Interviewer: The starting design is an 88-residue minibinder against the cell shape determination protein CcmA from Elusimicrobiota.

The target is: MGFLKKDSDFSSGEHFSVVSAECYFQGTLSVQGSLRVDGTLEGSVDNARHVIVGTDGKIVGDVTAQIVVCGGVIEGNVCADMLEVLAAASIKGDIRAKKMIVEEGGRIDGQCSIGGGEESAASEKEDKTEKDN

The binder is: SGIVFVIEAEKLNDDEWRLNVKVRYGDAEPLARTIVFRKSDGVIRELLKNDDMTVDITLTPKGGVFLLDILITAKDGDELRLLANIDQ

In silico complex, binder last:
């Protein structure tokens, strides 16, 4: 599964890359647009505009994007302008986002940092409370 | 229907930050608060409440961050808690 991109045409529409449910990818993906992960990605996602992890999707590694919508599993750190955590989602790792949207049932196990500014040294990473009532 | 919350934080200038919190529970009227704060404000505690839920927000300046603790309790007993940092 692969996409060959040749283009001066990104401005007319957003390109869409997919890691499908049967796919396993290992490495770094640098995507100038949307990436949907419904299979397993082991490695990093860099420079994306949107990353969408479907209910069956899993990323093991770090994700940097403008917008991350997680409906599946991320094991690694997330850096985004906006992070949405859906009800069945699980994120294990540290999160940096300016804005978070969290649905009841979504699980975050790690340190959350919200807002802009310089990174600070945080030594307290054990106080994540999971909500699922 | 469950709890959905939206949090946004932004540094406004060298001395001030803004926190927006919005919480929805099903079709109920959402609870929302904007807090503009500074390190010199110390610990800030805000309690929002309507007939359907309570939202308890604590901001604590500590060690280069503000510790954000939000506890949401719905009338039916559901709870959702977020512990997060806001970088200074």
């Amino acid at each position: 599964m692969g996409f060959l991109k040749k283009d001066s045409d990104f401005s007319s529409g957003e390109h869409f890359s997919v890691v499908s449910a049967e796919c396993y990818f290992q490495g770094t993906l640098s995507v100038q647009g949307s990436l949907r992960v419904d299979g397993t990605l082991e490695g990093s996602v860099d420079n994306a505009r949107h990353v969408i992890v479907g209910t069956d999707g899993k990323i093991v590694g770090d994700v940097t994007a403008q917008i991350v919508v997680c409906g599946g599993v991320i094991e690694g750190n997330v850096c985004a302008d906006m992070l949405e955590v859906l009800a069945a989602a699980s994120i294990k790792g540290d999160i940096r986002a300016k804005k978070m949207i969290v649905e009841e049932g979504g699980r975050i196990d790690g340190q959350c940092s919200i807002g802009g500014g310089e990174e600070s040294a945080a030594s307290e990473k054990e106080d994540k409370t999971e909500k699922d009532n | 229907s469950g709890i959905v919350f939206v949090i946004e934080a932004e540094k406004l200038n060298d001395d001030e930050w803004r926190l927006n919190v919005k919480v929805r529970y099903g079709d109920a009227e959402p609870l929302a608060r904007t807090i503009v704060f500074r390190k010199s404000d110390g610990v800030i505690r805000e309690l929002l409440k309507n007939d359907d839920m309570t939202v308890d927000i604590t901001l604590t300046p500590k060690g280069g961050v503000f510790l954000l603790d939000i506890l949401i309790t719905a009338k039916d007993g559901d709870e959702l808690r977020l512990l997060a940092n806001i970088d200074q």

How does it sit?

Designer: Its first strand pairs with a target strand, binder I3, F5, I7 and A9 making backbone hydrogen bonds to target E104, V102, M100 and K98. Binder L82, A84 and N85 lie along target Q111 to I114. All structures and binding changes here are computed predictions, unconfirmed by measurement.

Interviewer: What does E8->R/L80->I do?

Designer: Binder E8 rests against target K99, and L80 grazes target E104. The variant ranks lower, with no reliable pose. Arginine may repel K99, though the two mutations cannot be judged separately.

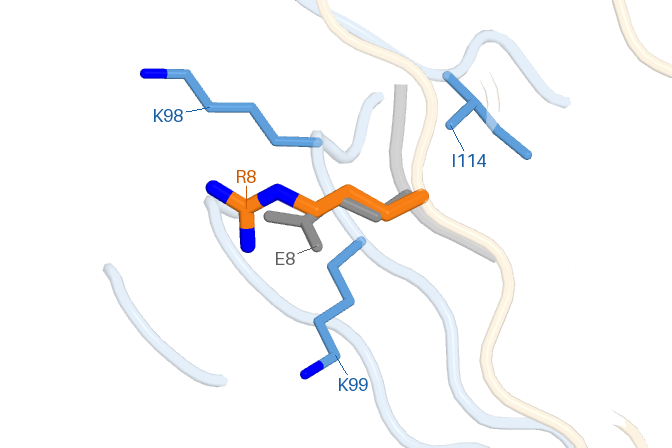
E8->R near target K98, K99 and I114, with the old side chain gray, the new one orange and target residues blue. Here and below, any dashes link polar atoms that lie close in one sampled model; the text counts only contacts that most of the models share.

Interviewer: And V4->Y?

Designer: Binder V4, in the first strand, touches target E103. Tyrosine is predicted to be very damaging, and no clear placement emerges. Its ring may be too bulky beside the paired strands.

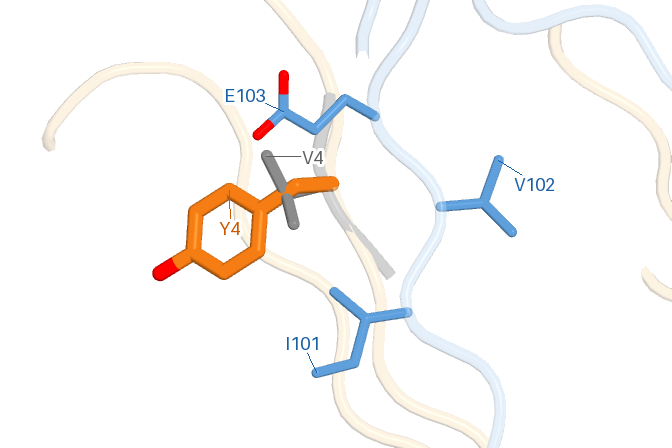
V4->Y beside target I101, V102 and E103.

Interviewer: What about A84->R?

Designer: This binder loop alanine nestles against target C112 and I114. The variant ranks far lower and has no dependable pose. A long, charged side chain probably suits that nonpolar patch poorly.

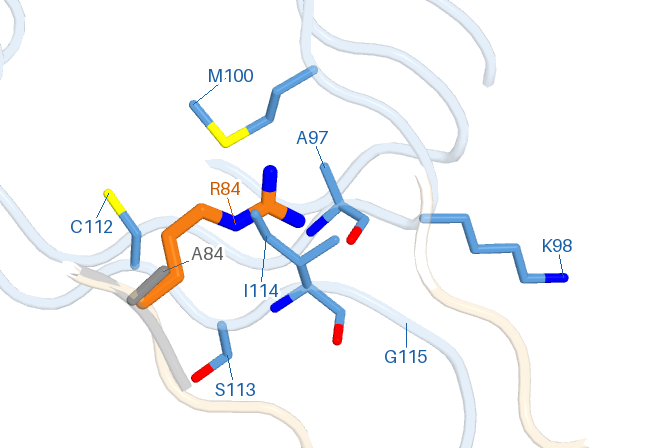
A84->R with target M100, C112 and I114.

Interviewer: How does E8->F/D78->I fare?

Designer: Binder E8 meets target K99, while D78 lies against the similarly charged target E104. The predicted effect is negative, and the pose is uncertain. Losing the acid beside K99 might outweigh any relief of repulsion at E104.

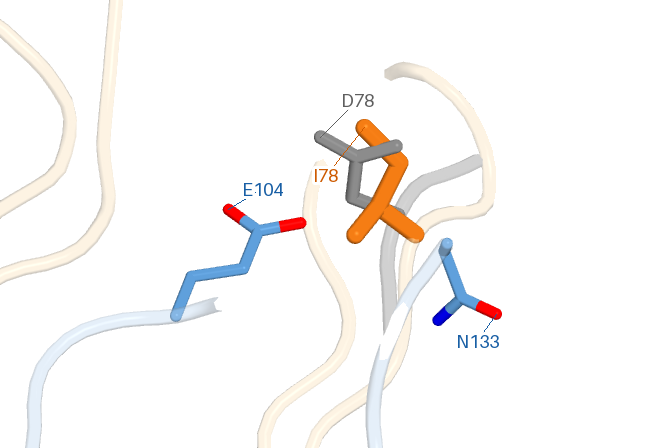
D78->I near target E104 and N133.

Interviewer: And G64->N/N85->Y?

Designer: Binder G64 has no stable target contact. N85 touches target Q111 and S113 and bonds through its backbone to C112 and I114. This is a poorer predicted binder, without a trustworthy placement. Tyrosine could crowd that pairing, but its effect is not isolated.

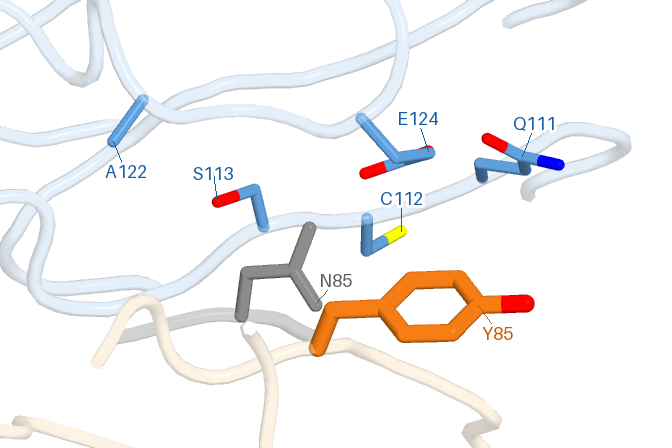
N85->Y beside target Q111, C112 and S113.

Interviewer: What happens with E79->W?

Designer: E79, in the binder's seventh strand, makes no lasting contact with the target. The variant ranks lower and its pose is unresolved. The contacts do not explain why.

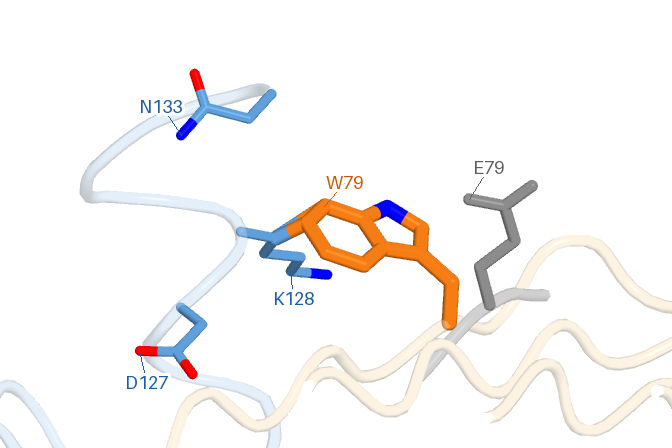
E79->W with target D127, K128 and N133.

Interviewer: And V6->Y/A84->V?

Designer: Binder V6 lies against target K99 and I101, and A84 against target C112 and I114. The pair is predicted to be damaging, leaving no convincing pose. Both side chains grow, so either could crowd the interface.

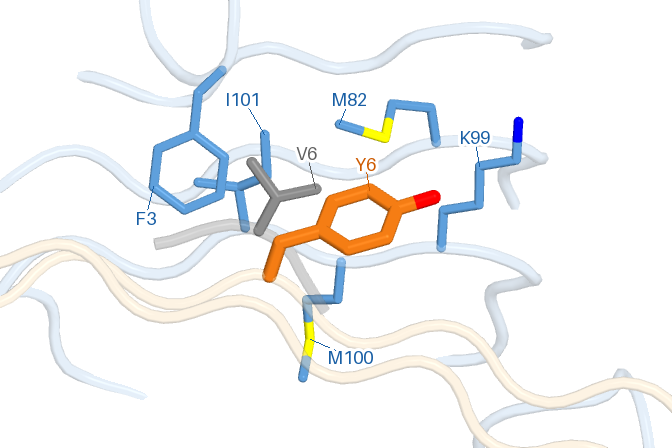
V6->Y near target K99, M100 and I101.

Interviewer: What about L68->W?

Designer: L68, in the binder's sixth strand, does not consistently reach the target in this pose. The predicted effect is strongly negative, with no settled placement. Tryptophan might disturb the binder's own packing.

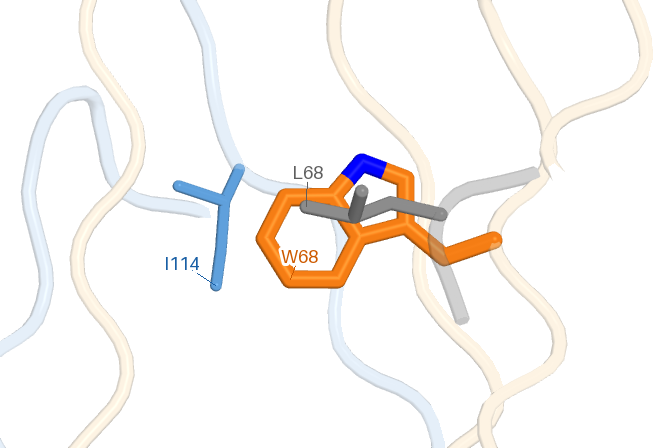
L68->W near target I114.

Interviewer: How about V6->W/N85->Q?

Designer: Binder V6 touches target K99 and I101, and N85 runs along target Q111 to I114. The variant ranks lower and cannot be placed reliably. Both aromatic replacements of V6 accompany losses, suggesting limited room, although neither comes alone.

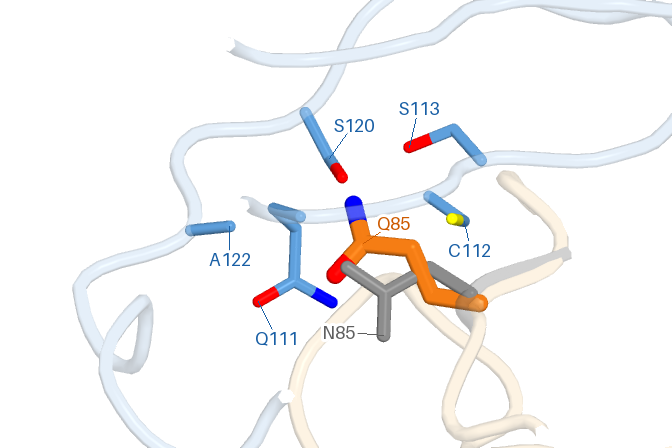
N85->Q beside target Q111, C112 and S113.

Interviewer: What does L83->P do?

Designer: L83, in a binder loop, only brushes target C112. The variant ranks far higher and becomes the current lead. Proline also just brushes C112, and binder N85 loses its packing against target S113, so the contacts do not explain the gain. The loop may adopt a more suitable shape without leucine.

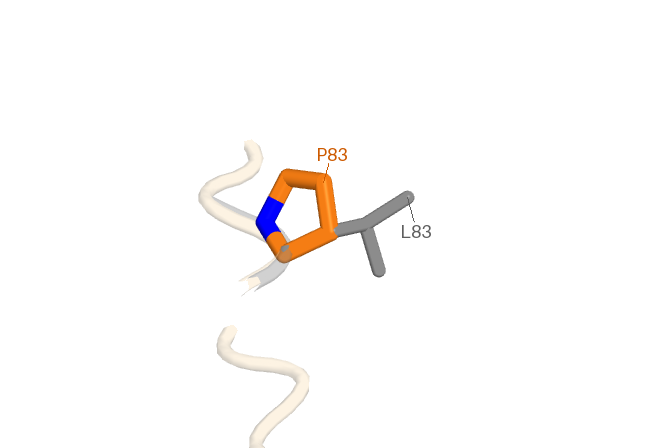
L83->P, with no target residue near enough to show.

Interviewer: And I86->Y on that background?

Designer: Binder I86, also in a loop, grazes target I114. The mutation is predicted to be advantageous and is carried forward. Tyrosine makes no stable target contact, but the pose shifts. Binder W17 now meets target G115, V65 meets target S113, and K62 hydrogen bonds to target Q111. Binder A84 leaves C112, and N85 loses its backbone bonds to C112 and I114. The benefit probably comes from this reseating.

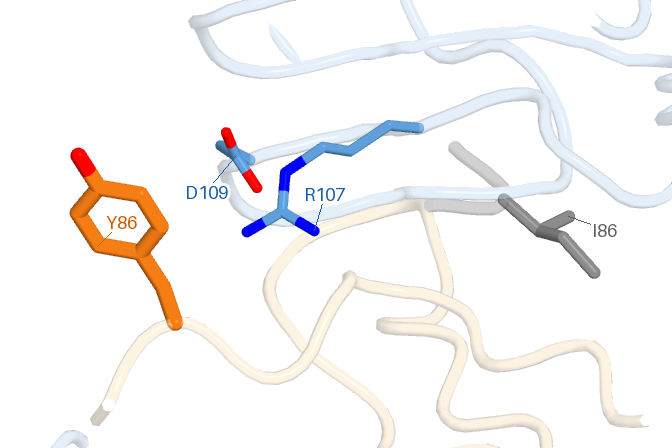
I86->Y with target R107 and D109.

Interviewer: What about V6->I?

Designer: In the current lead, binder V6 rests on target I101. Isoleucine is predicted to be tolerated, ranking about level, so valine stays. It keeps the same contact, suggesting that either branched aliphatic residue fits.

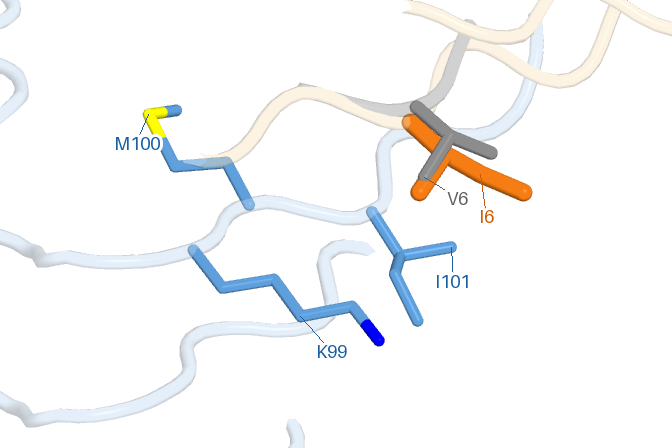
V6->I beside target K99, M100 and I101.

Interviewer: And P83->K?

Designer: Binder P83 now sits against target G110. The variant is a far poorer predicted binder, with no reliable pose. Lysine's positive charge may be unwelcome in this part of the loop.

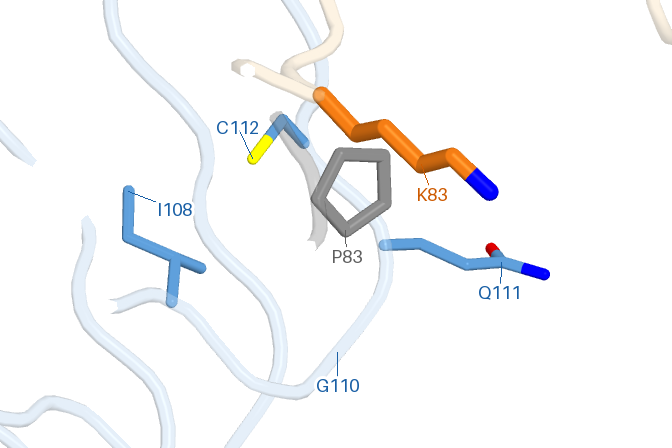
P83->K near target I108, G110, Q111 and C112.

Interviewer: How does G64->Q/D78->L fare?

Designer: Binder G64 still lacks a stable contact, and D78 remains against the acidic target E104. The variant ranks lower than the current lead. Q64 finds no steady partner, while L78 touches E104 without the charge conflict. Leucine may be a poor neighbour for a carboxylate, or the loop may need glycine's flexibility.

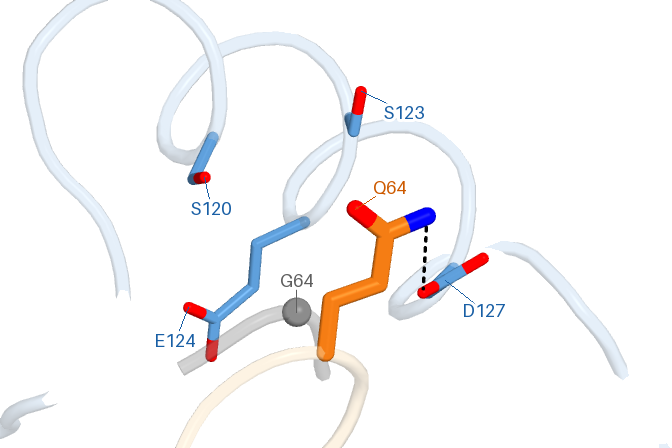
G64->Q with target S120, S123, E124 and D127.

Interviewer: What about I7->L/K62->N?

Designer: Binder I7 pairs with the backbone of target M100, and K62 hydrogen bonds to target Q111. The predicted effect is neutral, and neither mutation is kept. L7 retains the pairing and adds packing against target I114, while N62 loses the hydrogen bond. These changes may cancel, or both may matter little.

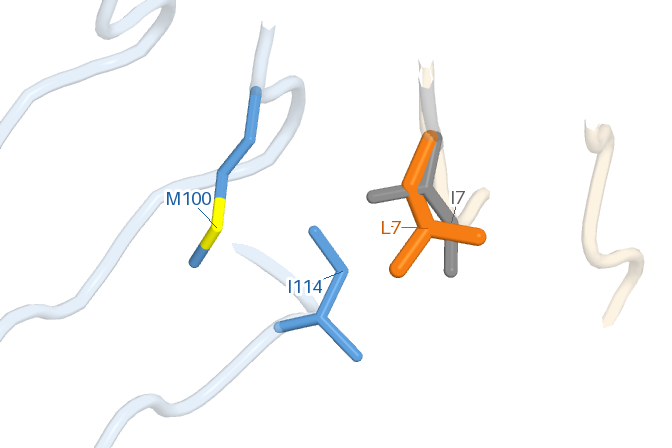
I7->L beside target M100 and I114.

Interviewer: And F5->L/D78->H?

Designer: Binder F5 pairs with the backbone of target V102, and D78 faces the like charge of target E104. The variant is a better predicted binder and becomes the current lead. L5 keeps the pairing, H78 both touches and hydrogen bonds to E104, and binder L68 gains contact with target I114. Exchanging repulsion for a hydrogen bond, which isoleucine and leucine side chains cannot make, is a plausible reason, but L5 may contribute too.

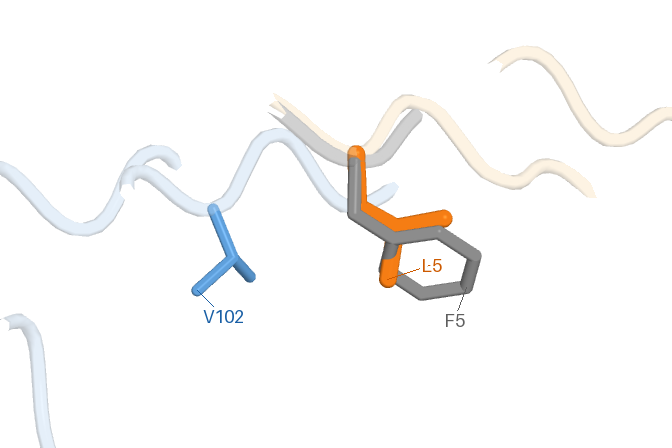
F5->L beside target V102.

Interviewer: What does L59->I do?

Designer: L59, in the binder's fifth strand, skims target I114. The variant ranks about the same, so leucine stays. I59 has no lasting target contact. Binder P83 gains target G110, while K62 loses its bond to target Q111, and L68 and L82 lose their packing against target C112 and V102. The interface seems able to absorb these adjustments.

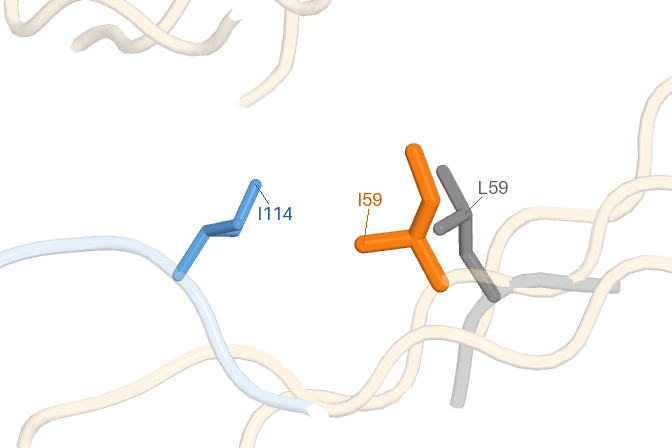
L59->I near target I114.

Interviewer: And P83->Q?

Designer: Binder P83 lies against target C112 in the current lead. Glutamine is predicted to be tolerated, without a gain, so proline stays. Q83 only grazes C112, and the pose shifts. Binder A84 returns to C112, and N85 regains its backbone bond there and its contact with target S113. Binder I3 and W17 lose their packing against target E104 and G115, and K62 its bond to target Q111. Proline's rigid ring therefore seems dispensable in this background.

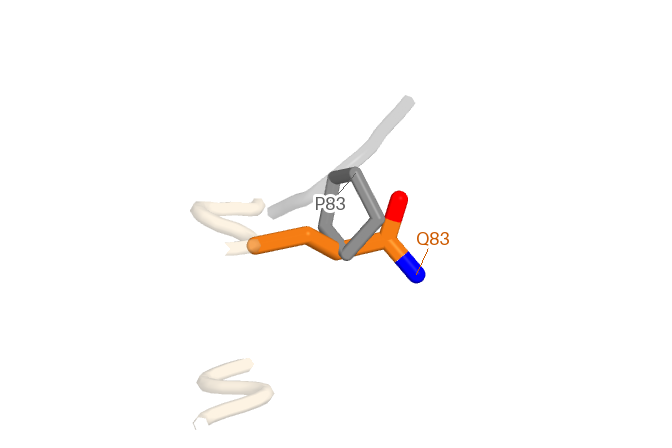
P83->Q, with no target residue near enough to show.

Interviewer: Which design is best overall?

Designer: The one carrying F5->L/D78->H/L83->P/I86->Y, which ranks far higher than the start and has a confidently predicted interface.

Its sequence is: SGIVLVIEAEKLNDDEWRLNVKVRYGDAEPLARTIVFRKSDGVIRELLKNDDMTVDITLTPKGGVFLLDILITAKDGHELRLPANYDQ

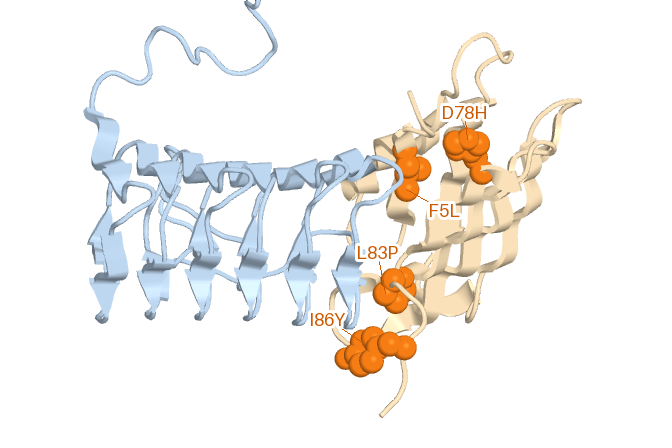
The whole final complex, with the target pale blue, the binder pale orange and side chains that differ from the start as orange spheres.

Interviewer: What does this target want from a binder?

Designer: The predictions favor backbone pairing along two stretches. Binder I3, L5, I7 and A9 bond to target E104, V102, M100 and K98, while binder F66, L68 and A84 bond to target I114, C112 and I108. Nonpolar side chains of modest size fill in around them, with binder V6 on I101, A9 and L68 on I114, L80 and L82 on V102, and L82 also on I108.

They favor valine or isoleucine at binder position 6, proline or glutamine at 83, and tyrosine at 86, which appears to act indirectly. Histidine at 78, facing target E104, and glutamate at 8, beside target K99, also look suitable, though that evidence comes from paired mutations.

The clearest things to avoid are tyrosine at 4, tryptophan at 68, lysine at 83 and arginine at 84, followed by tryptophan at 79. Less certainly, the predictions also disfavor aromatics at 6 and replacing the loop glycine at 64.